Client: The target is phosphoribosyl-AMP cyclohydrolase from unclassified Halobacteriales, possibly one domain of it.

Target sequence: MSEADAAVNVQFDAQGLVPVVAQDTDTEEVLMLAYANREAISRTAETGFAHYYSRSREAVWRKGETSGHVQRVGEIRIDCDGDAILYTVSQAGGACHTGYKTCFYRTVEGVESAEDIESAGSADGIGEEIGTTEDGSTAGTGTSADTDGTDEDGSGTDGGNGIKRTDTDATALTVATRVVDDRVFDPEAVYE

Starting binder: MTEEEKRALMIRARELRRFLIAIDEGGLAASPEERAEASTEFSEIMWELRGQPEEEVYSFLRSN

Folding the sequences together gives this model.
Amino acid sequence: MSEADAAVNVQFDAQGLVPVVAQDTDTEEVLMLAYANREAISRTAETGFAHYYSRSREAVWRKGETSGHVQRVGEIRIDCDGDAILYTVSQAGGACHTGYKTCFYRTVEGVESAEDIESAGSADGIGEEIGTTEDGSTAGTGTSADTDGTDEDGSGTDGGNGIKRTDTDATALTVATRVVDDRVFDPEAVYE
Amino acid sequence: MTEEEKRALMIRARELRRFLIAIDEGGLAASPEERAEASTEFSEIMWELRGQPEEEVYSFLRSN
Repeated sequence: MSEADAAVNVQFDAQGLVPVVAQDTDTEEVLMLAYANREAISRTAETGFAHYYSRSREAVWRKGETSGHVQRVGEIRIDCDGDAILYTVSQAGGACHTGYKTCFYRTVEGVESAEDIESAGSADGIGEEIGTTEDGSTAGTGTSADTDGTDEDGSGTDGGNGIKRTDTDATALTVATRVVDDRVFDPEAVYE
Repeated sequence: MTEEEKRALMIRARELRRFLIAIDEGGLAASPEERAEASTEFSEIMWELRGQPEEEVYSFLRSN
């Protein structure tokens, strides 16, 4: 009893969500960022496998539930203000449906306005086009393997963002990028 | 793991995958508890198979 108990209230946002960073427990790489509600955190603690909440599907999902690229959780940590969660995980396969170990496989090389893109012939297409490529075929959208609220938490509308960006939005931001990692699995073999 | 162990795990994983798909597509009734148990077992098996060649594993999972 000499050690004081420390209780921390999780500070969920207005939608009942908290951001979660998944970090590889062995390499310390940041694998992905997603969101969790209370149920997702509880299921993670109960099962030892990482669960998140998909805003687009309005459902809890287990990472890798159908793809098999599960995240076995070692620790659940909370930040100093109680408003962010860290899962330290051992990642089976890769965290990203695009075939990469992490979802952060592109580096930002430049921040562009719509004018910069037009003027430079800067379809700096050396990197990935801002839009979808053939690589984005259905492998990512076919995250059918990771059922229940899977496919958009690490990529799409995450961050509790109810505001959709449009091409003409004055607050829109376009970045030029370059892929800086290698794929660690064939997404078509796993997700199709 | 041995080849025998790997194959046994792959057979069970395929069975579980088919069961989960059937539930989710509405072709099979199951309680939420039954689905959760199957999903957890599938997750545990795929964890054990994590070091195996993925093309081999996923070809097997999709096979008849």

Consultant: All structures and binding effects discussed here are predicted by computation rather than measured.

Client: The first step changes the binder's glutamate 44 to tyrosine. What happens?

Consultant: Glu44, in helix 2, rests against the target's Phe49. Predicted binding is weaker, and the variant cannot be placed reliably, so no contacts explain why. The starting design remains the incumbent, our best so far.

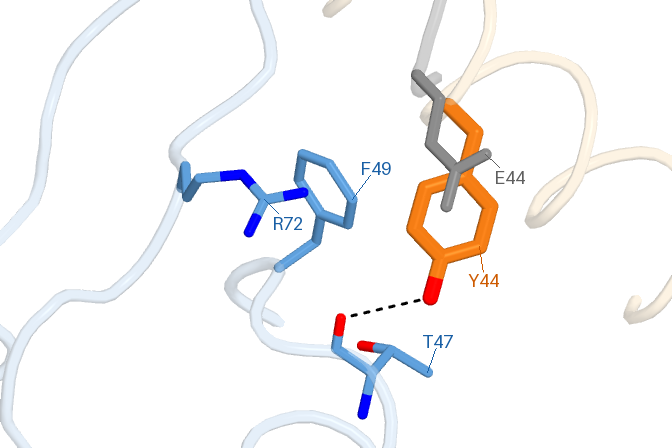
Glutamate 44 to tyrosine near target Thr47, Phe49 and Arg72, with the old side chain gray, the new one orange and target residues blue. Here and below, any dashes link polar atoms that lie close in one sampled model; the text follows the consensus of the predictions, so the two can differ.

Client: What about glutamate 54 to isoleucine, in helix 3?

Consultant: Glu54 touches and hydrogen-bonds to the target's His69. Predicted affinity increases greatly, making this the incumbent. Ile54 lies against target Gly93, Val184 and Phe185, a nonpolar patch that probably suits a hydrocarbon better than a carboxylate. Elsewhere, binder Arg17 and Ile21 reach target Thr66 and binder Glu55 meets Phe185, while binder Tyr58 loses its hydrogen bond to the target's Ser67 backbone.

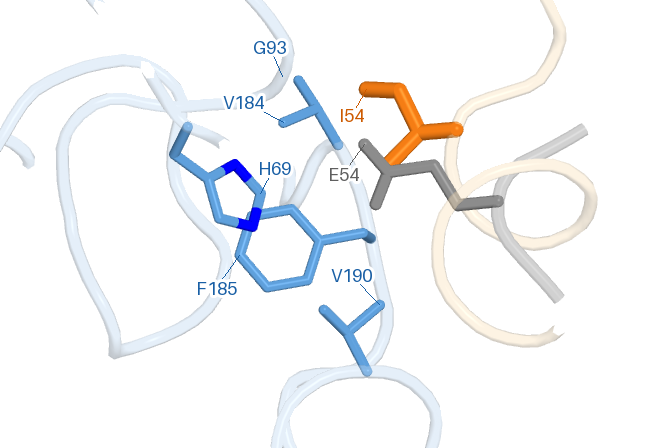
Glutamate 54 to isoleucine, with target His69, Gly93, Val184 and Phe185.

Client: And glutamate 33 to glutamine, glutamate 44 to tyrosine and arginine 50 to valine together?

Consultant: All are in helix 2. Glu33 has no lasting target contact, Glu44 touches target Phe49 and now forms a salt bridge with Arg72, and Arg50 leans on target Ala92. The variant is far inferior by the score, with no dependable placement. Losing the salt bridge may contribute, but no single change can be blamed.

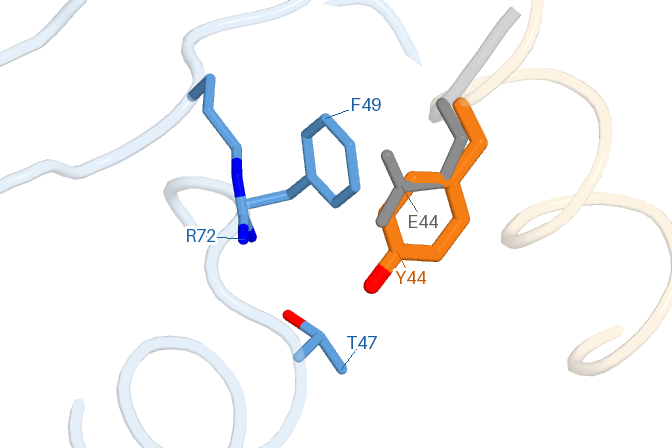
Glutamate 44 to tyrosine, with target Thr47, Phe49 and Arg72.

Client: Next come threonine 40 to asparagine, tryptophan 47 to tyrosine and arginine 50 to valine.

Consultant: Along helix 2, Thr40 grazes the target's Arg62, Trp47 covers its Phe49, Arg72 and Ser90, and Arg50 meets its Ala92. Predicted binding is stronger, and all three are carried forward. Asn40 hydrogen-bonds to target Arg62, while Tyr47 and Val50 keep their predecessors' partners. The added bond or the smaller side chains may help, though their shares are unknown. The gain comes despite binder Ile54 and Glu55 losing target Phe185, and Glu55 losing a bond to the Asp186 backbone.

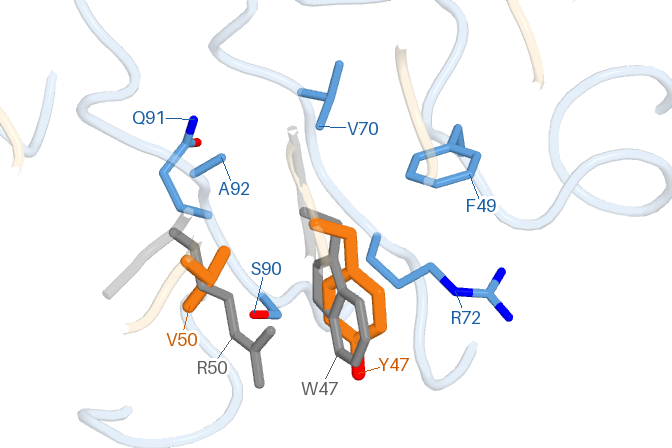
Tryptophan 47 to tyrosine and arginine 50 to valine, with target Phe49, Arg72, Ser90 and Ala92.

Client: How about serine 43 to alanine, glutamate 44 to tyrosine and isoleucine 54 to glutamate?

Consultant: Ser43 hydrogen-bonds to target Arg62 and, like Glu44, touches Phe49. Ile54 sits on target Gly93 and Val184. Predicted affinity decreases sharply, so the incumbent stays. Ala43 touches Phe49 and Arg62 but has no hydroxyl to bond with, while Tyr44 and Glu54 only brush the old partners. Undoing the earlier gain at 54 is a likely cause, though this step does not isolate it.

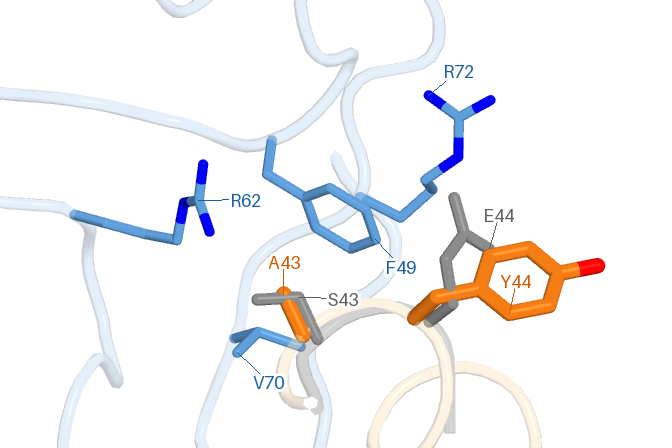
Serine 43 to alanine and glutamate 44 to tyrosine, with target Phe49, Arg62 and Arg72.

Client: In helix 3, what of isoleucine 54 to threonine, tyrosine 58 to threonine and arginine 62 to leucine?

Consultant: Ile54 contacts target Gly93 and Val184. Tyr58 lies over target Gly68, His69 and Gly93, bonding to the Gly68 backbone. Binder Arg62 bonds to the backbone of target Ala189 and Val190 and touches Glu192. The variant is inferior by the score. Thr54 keeps only Gly93, Thr58 bonds to His69 and touches Val190, and Leu62 retains Ala189 and Val190 without hydrogen bonds. Binder Phe42 also loses target Thr66. Reduced packing probably outweighs new polar links from binder Ser39 and Glu44 to target Glu65 and Arg72, respectively.

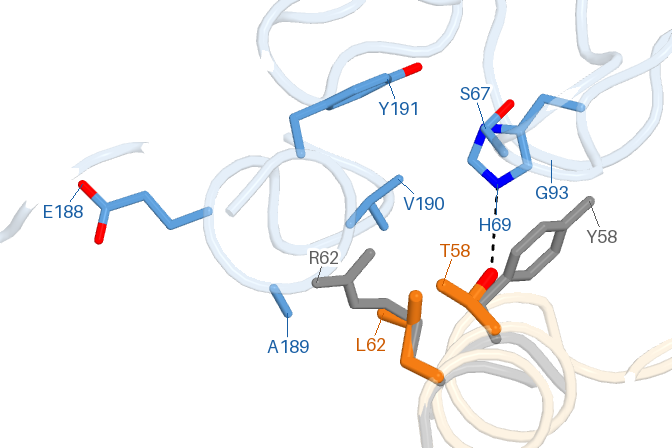
Tyrosine 58 to threonine and arginine 62 to leucine, with target His69, Gly93, Ala189 and Val190.

Client: And isoleucine 21 to valine?

Consultant: Ile21, in helix 1, rests on the target's Thr66. Predicted binding is essentially unchanged, and isoleucine stays. The shorter valine hardly reaches Thr66, suggesting that this contact contributes little.

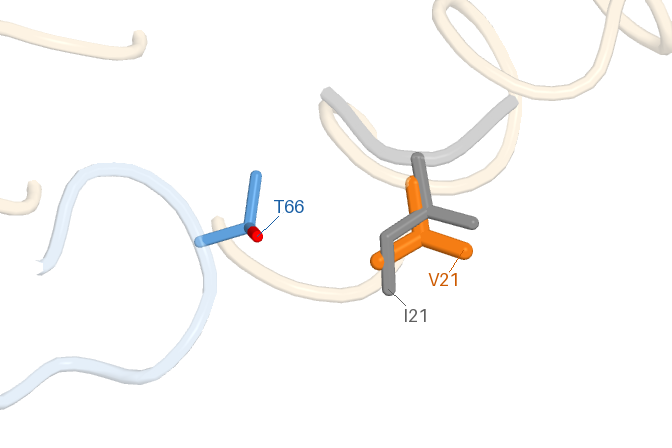
Isoleucine 21 to valine, with target Thr66.

Client: What about glycine 26 to aspartate, glutamate 44 to tyrosine and glutamate 55 to lysine?

Consultant: Gly26, in a loop, and Glu55, in helix 3, have no persistent target contacts, while Glu44 touches target Phe49. This variant is superior by the score and becomes the incumbent. Asp26 still has no steady partner, Tyr44 lies against Phe49, and Lys55 reaches target Val184 and Phe185. Binder Arg17 also gains packing against target Thr66. Lysine's long chain may suit that nonpolar patch, and its charge the nearby acidic Asp186, but the credit cannot be divided. Tyr44, inferior alone earlier, is at least tolerated in this company.

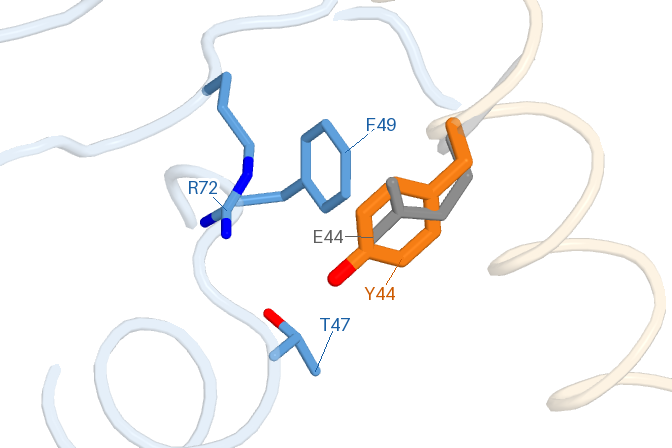
Glutamate 44 to tyrosine, with target Thr47, Phe49 and Arg72.

Client: Suppose we change isoleucine 54 to lysine, lysine 55 to aspartate and tyrosine 58 to tryptophan.

Consultant: Ile54 and Lys55 together cover target Gly93, Val184 and Phe185. Tyr58 touches target Gly68, His69 and Gly93, bonding to both glycine backbones. Predicted binding is much weaker, and the binder's placement becomes uncertain. A charge at 54, an acid near target Asp186 or a bulkier ring at 58 could each be responsible.

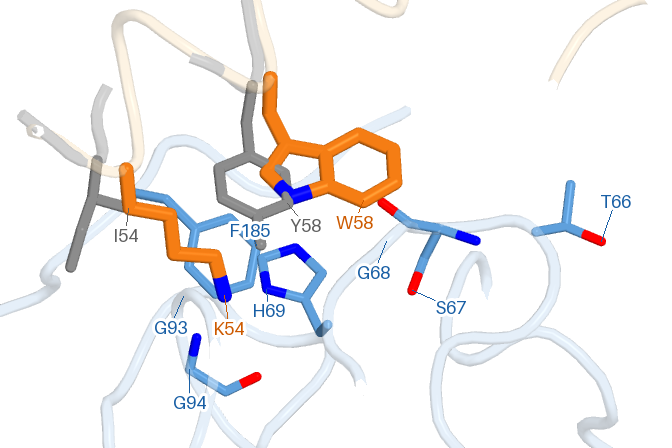
Tyrosine 58 to tryptophan and isoleucine 54 to lysine, overlaid on the incumbent's pose, with target Gly68, His69, Gly93 and Phe185.

Client: What does phenylalanine 42 to threonine do?

Consultant: Phe42, in helix 2, spreads across the target loop at Glu65, Thr66 and Gly68. Predicted affinity decreases steeply, and no trustworthy arrangement emerges. Threonine is presumably too small and polar to replace a broad ring against this loop.

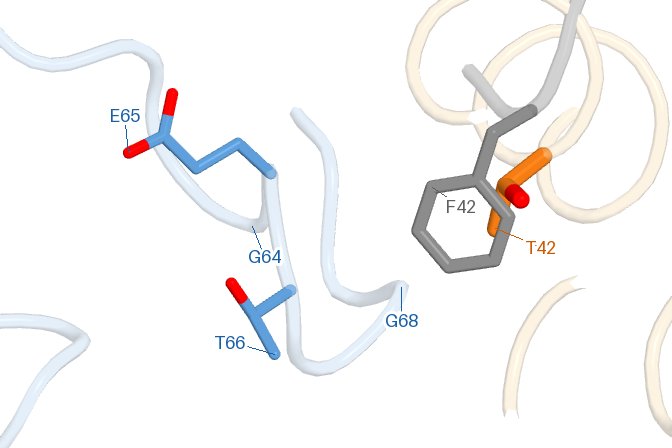
Phenylalanine 42 to threonine, with target Glu65, Thr66 and Gly68.

Client: And the binder's arginine 62 to phenylalanine?

Consultant: In the incumbent, this arginine bonds to the target's Asp186 backbone and touches Glu188. The variant is about level by the score and is not adopted. Phe62 settles against target Ser67 and Val190, so new packing may offset the lost bond, or the position may matter little.

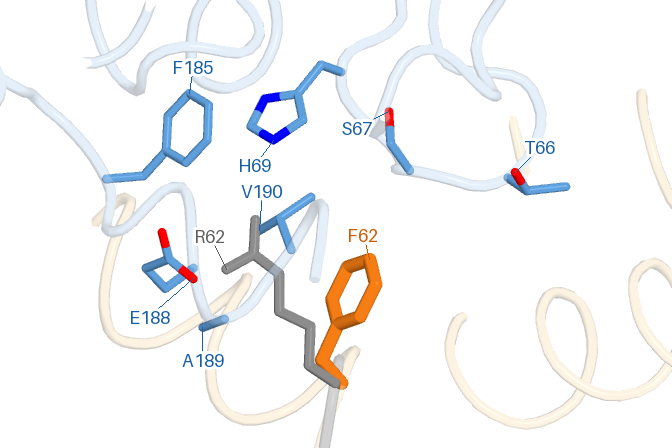
Arginine 62 to phenylalanine, with target Ser67, Glu188 and Val190.

Client: How does tyrosine 58 to glycine fare?

Consultant: Tyr58 supplies those two backbone hydrogen bonds and covers target Gly68, His69 and Gly93. It is far inferior by the score. Gly58 holds no steady contact with the target. Losing both ring and hydroxyl is the likely cause, and glycine may also loosen helix 3.

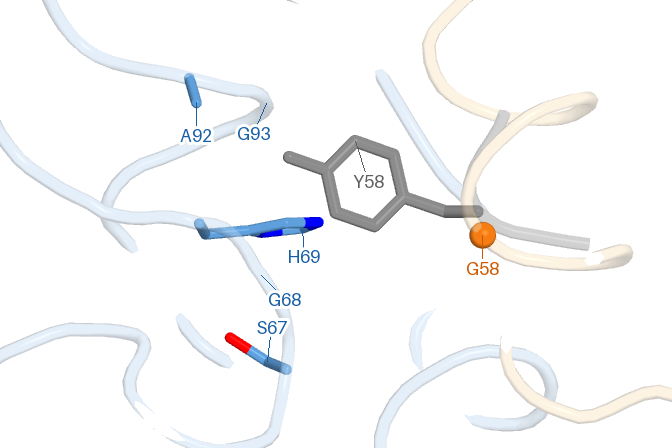
Tyrosine 58 to glycine, with target Gly68, His69 and Gly93.

Client: What about tyrosine 44 to tryptophan?

Consultant: Tyr44 lies against the target's Phe49. Predicted affinity holds about steady, so tyrosine stays. Trp44 keeps Phe49 and also reaches target Arg72, suggesting room for a larger ring but little reward for it.

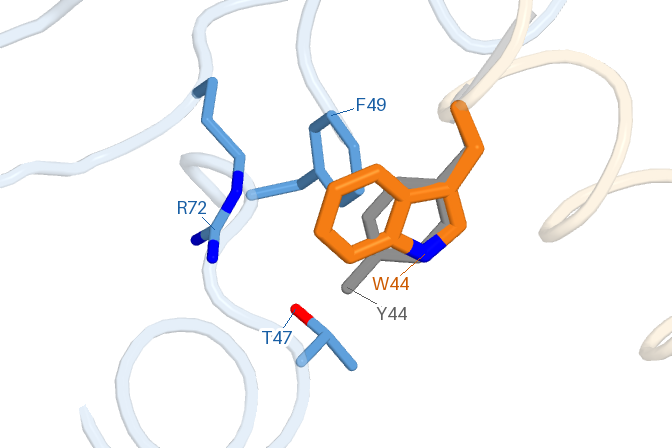
Tyrosine 44 to tryptophan, with target Thr47, Phe49 and Arg72.

Client: And serine 43 to methionine, isoleucine 54 to valine and tyrosine 58 to valine?

Consultant: Ser43 touches target Phe49 and bonds to Arg62, Ile54 meets target Gly93 and Val184, and Tyr58 spans target Gly68, His69 and Gly93. Predicted binding is far weaker, with no reliable fit. Losing Tyr58 could be enough, judging by the glycine variant, but methionine might also crowd position 43, and valine shortens the reach of 54.

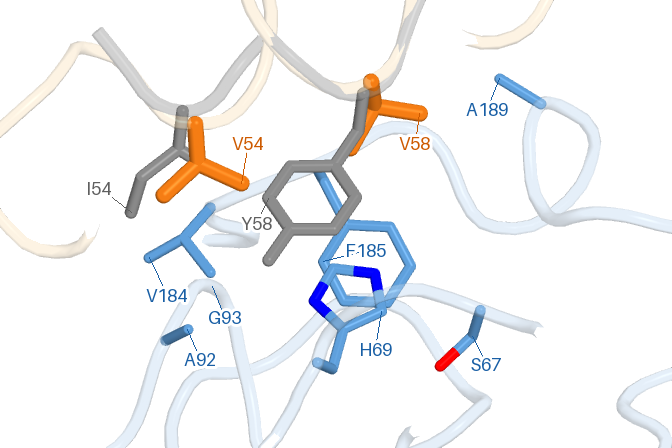
Tyrosine 58 to valine and isoleucine 54 to valine, with target His69, Gly93 and Val184.

Client: What happens with arginine 17 to alanine?

Consultant: Arg17, in helix 1, rests on the target's Thr66 and hydrogen-bonds to its backbone. Predicted affinity decreases greatly, and the complex cannot be modelled with confidence. Alanine offers neither the reach nor the side-chain donor, which probably weakens the hold on that loop.

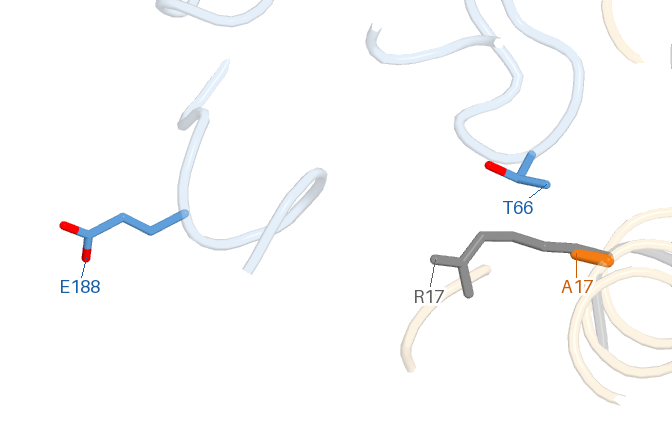
Arginine 17 to alanine, with target Thr66 and Glu188.

Client: Which design is best overall?

Consultant: The incumbent from the eighth step, carrying Asp26, Asn40, Tyr44, Tyr47, Val50, Ile54 and Lys55. Its predicted binding is far stronger than the starting design's, and its interface is confidently modelled.

Final binder: MTEEEKRALMIRARELRRFLIAIDEDGLAASPEERAEASNEFSYIMYELVGQPIKEVYSFLRSN

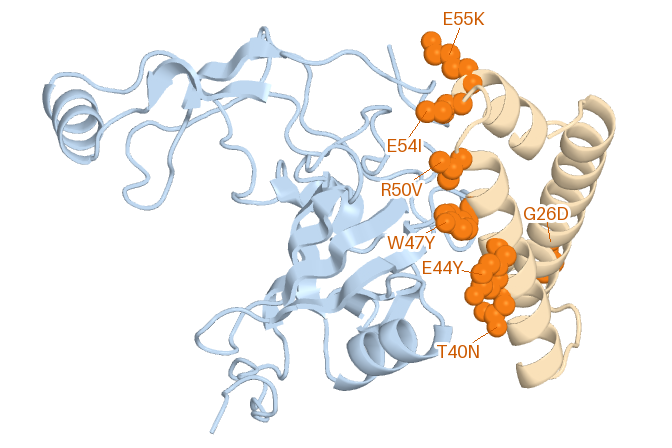
The final complex, with the target pale blue, the binder pale orange and side chains that differ from the start as orange spheres.

Client: So what does this target want from a binder?

Consultant: The predictions favor a close hold on the target loop from Glu65 to His69, through a long hydrogen-bond donor at binder position 17, a broad ring at 42 and tyrosine at 58. They also favor hydrophobic isoleucine at 54, against target Gly93 and Val184. Single changes support all four.

With evidence only from combined changes, they favor small polar Ser43 and Asn40 toward target Arg62, Tyr47 across the target's Phe49, Arg72 and Ser90, Val50 on its Ala92, and Lys55 beside its Val184 and Phe185. Binder positions 21, 44 and 62 allow some substitution, though a ring at 44 depends on context. Avoid drastically shrinking 17, 42 or 58, or putting a charge at 54.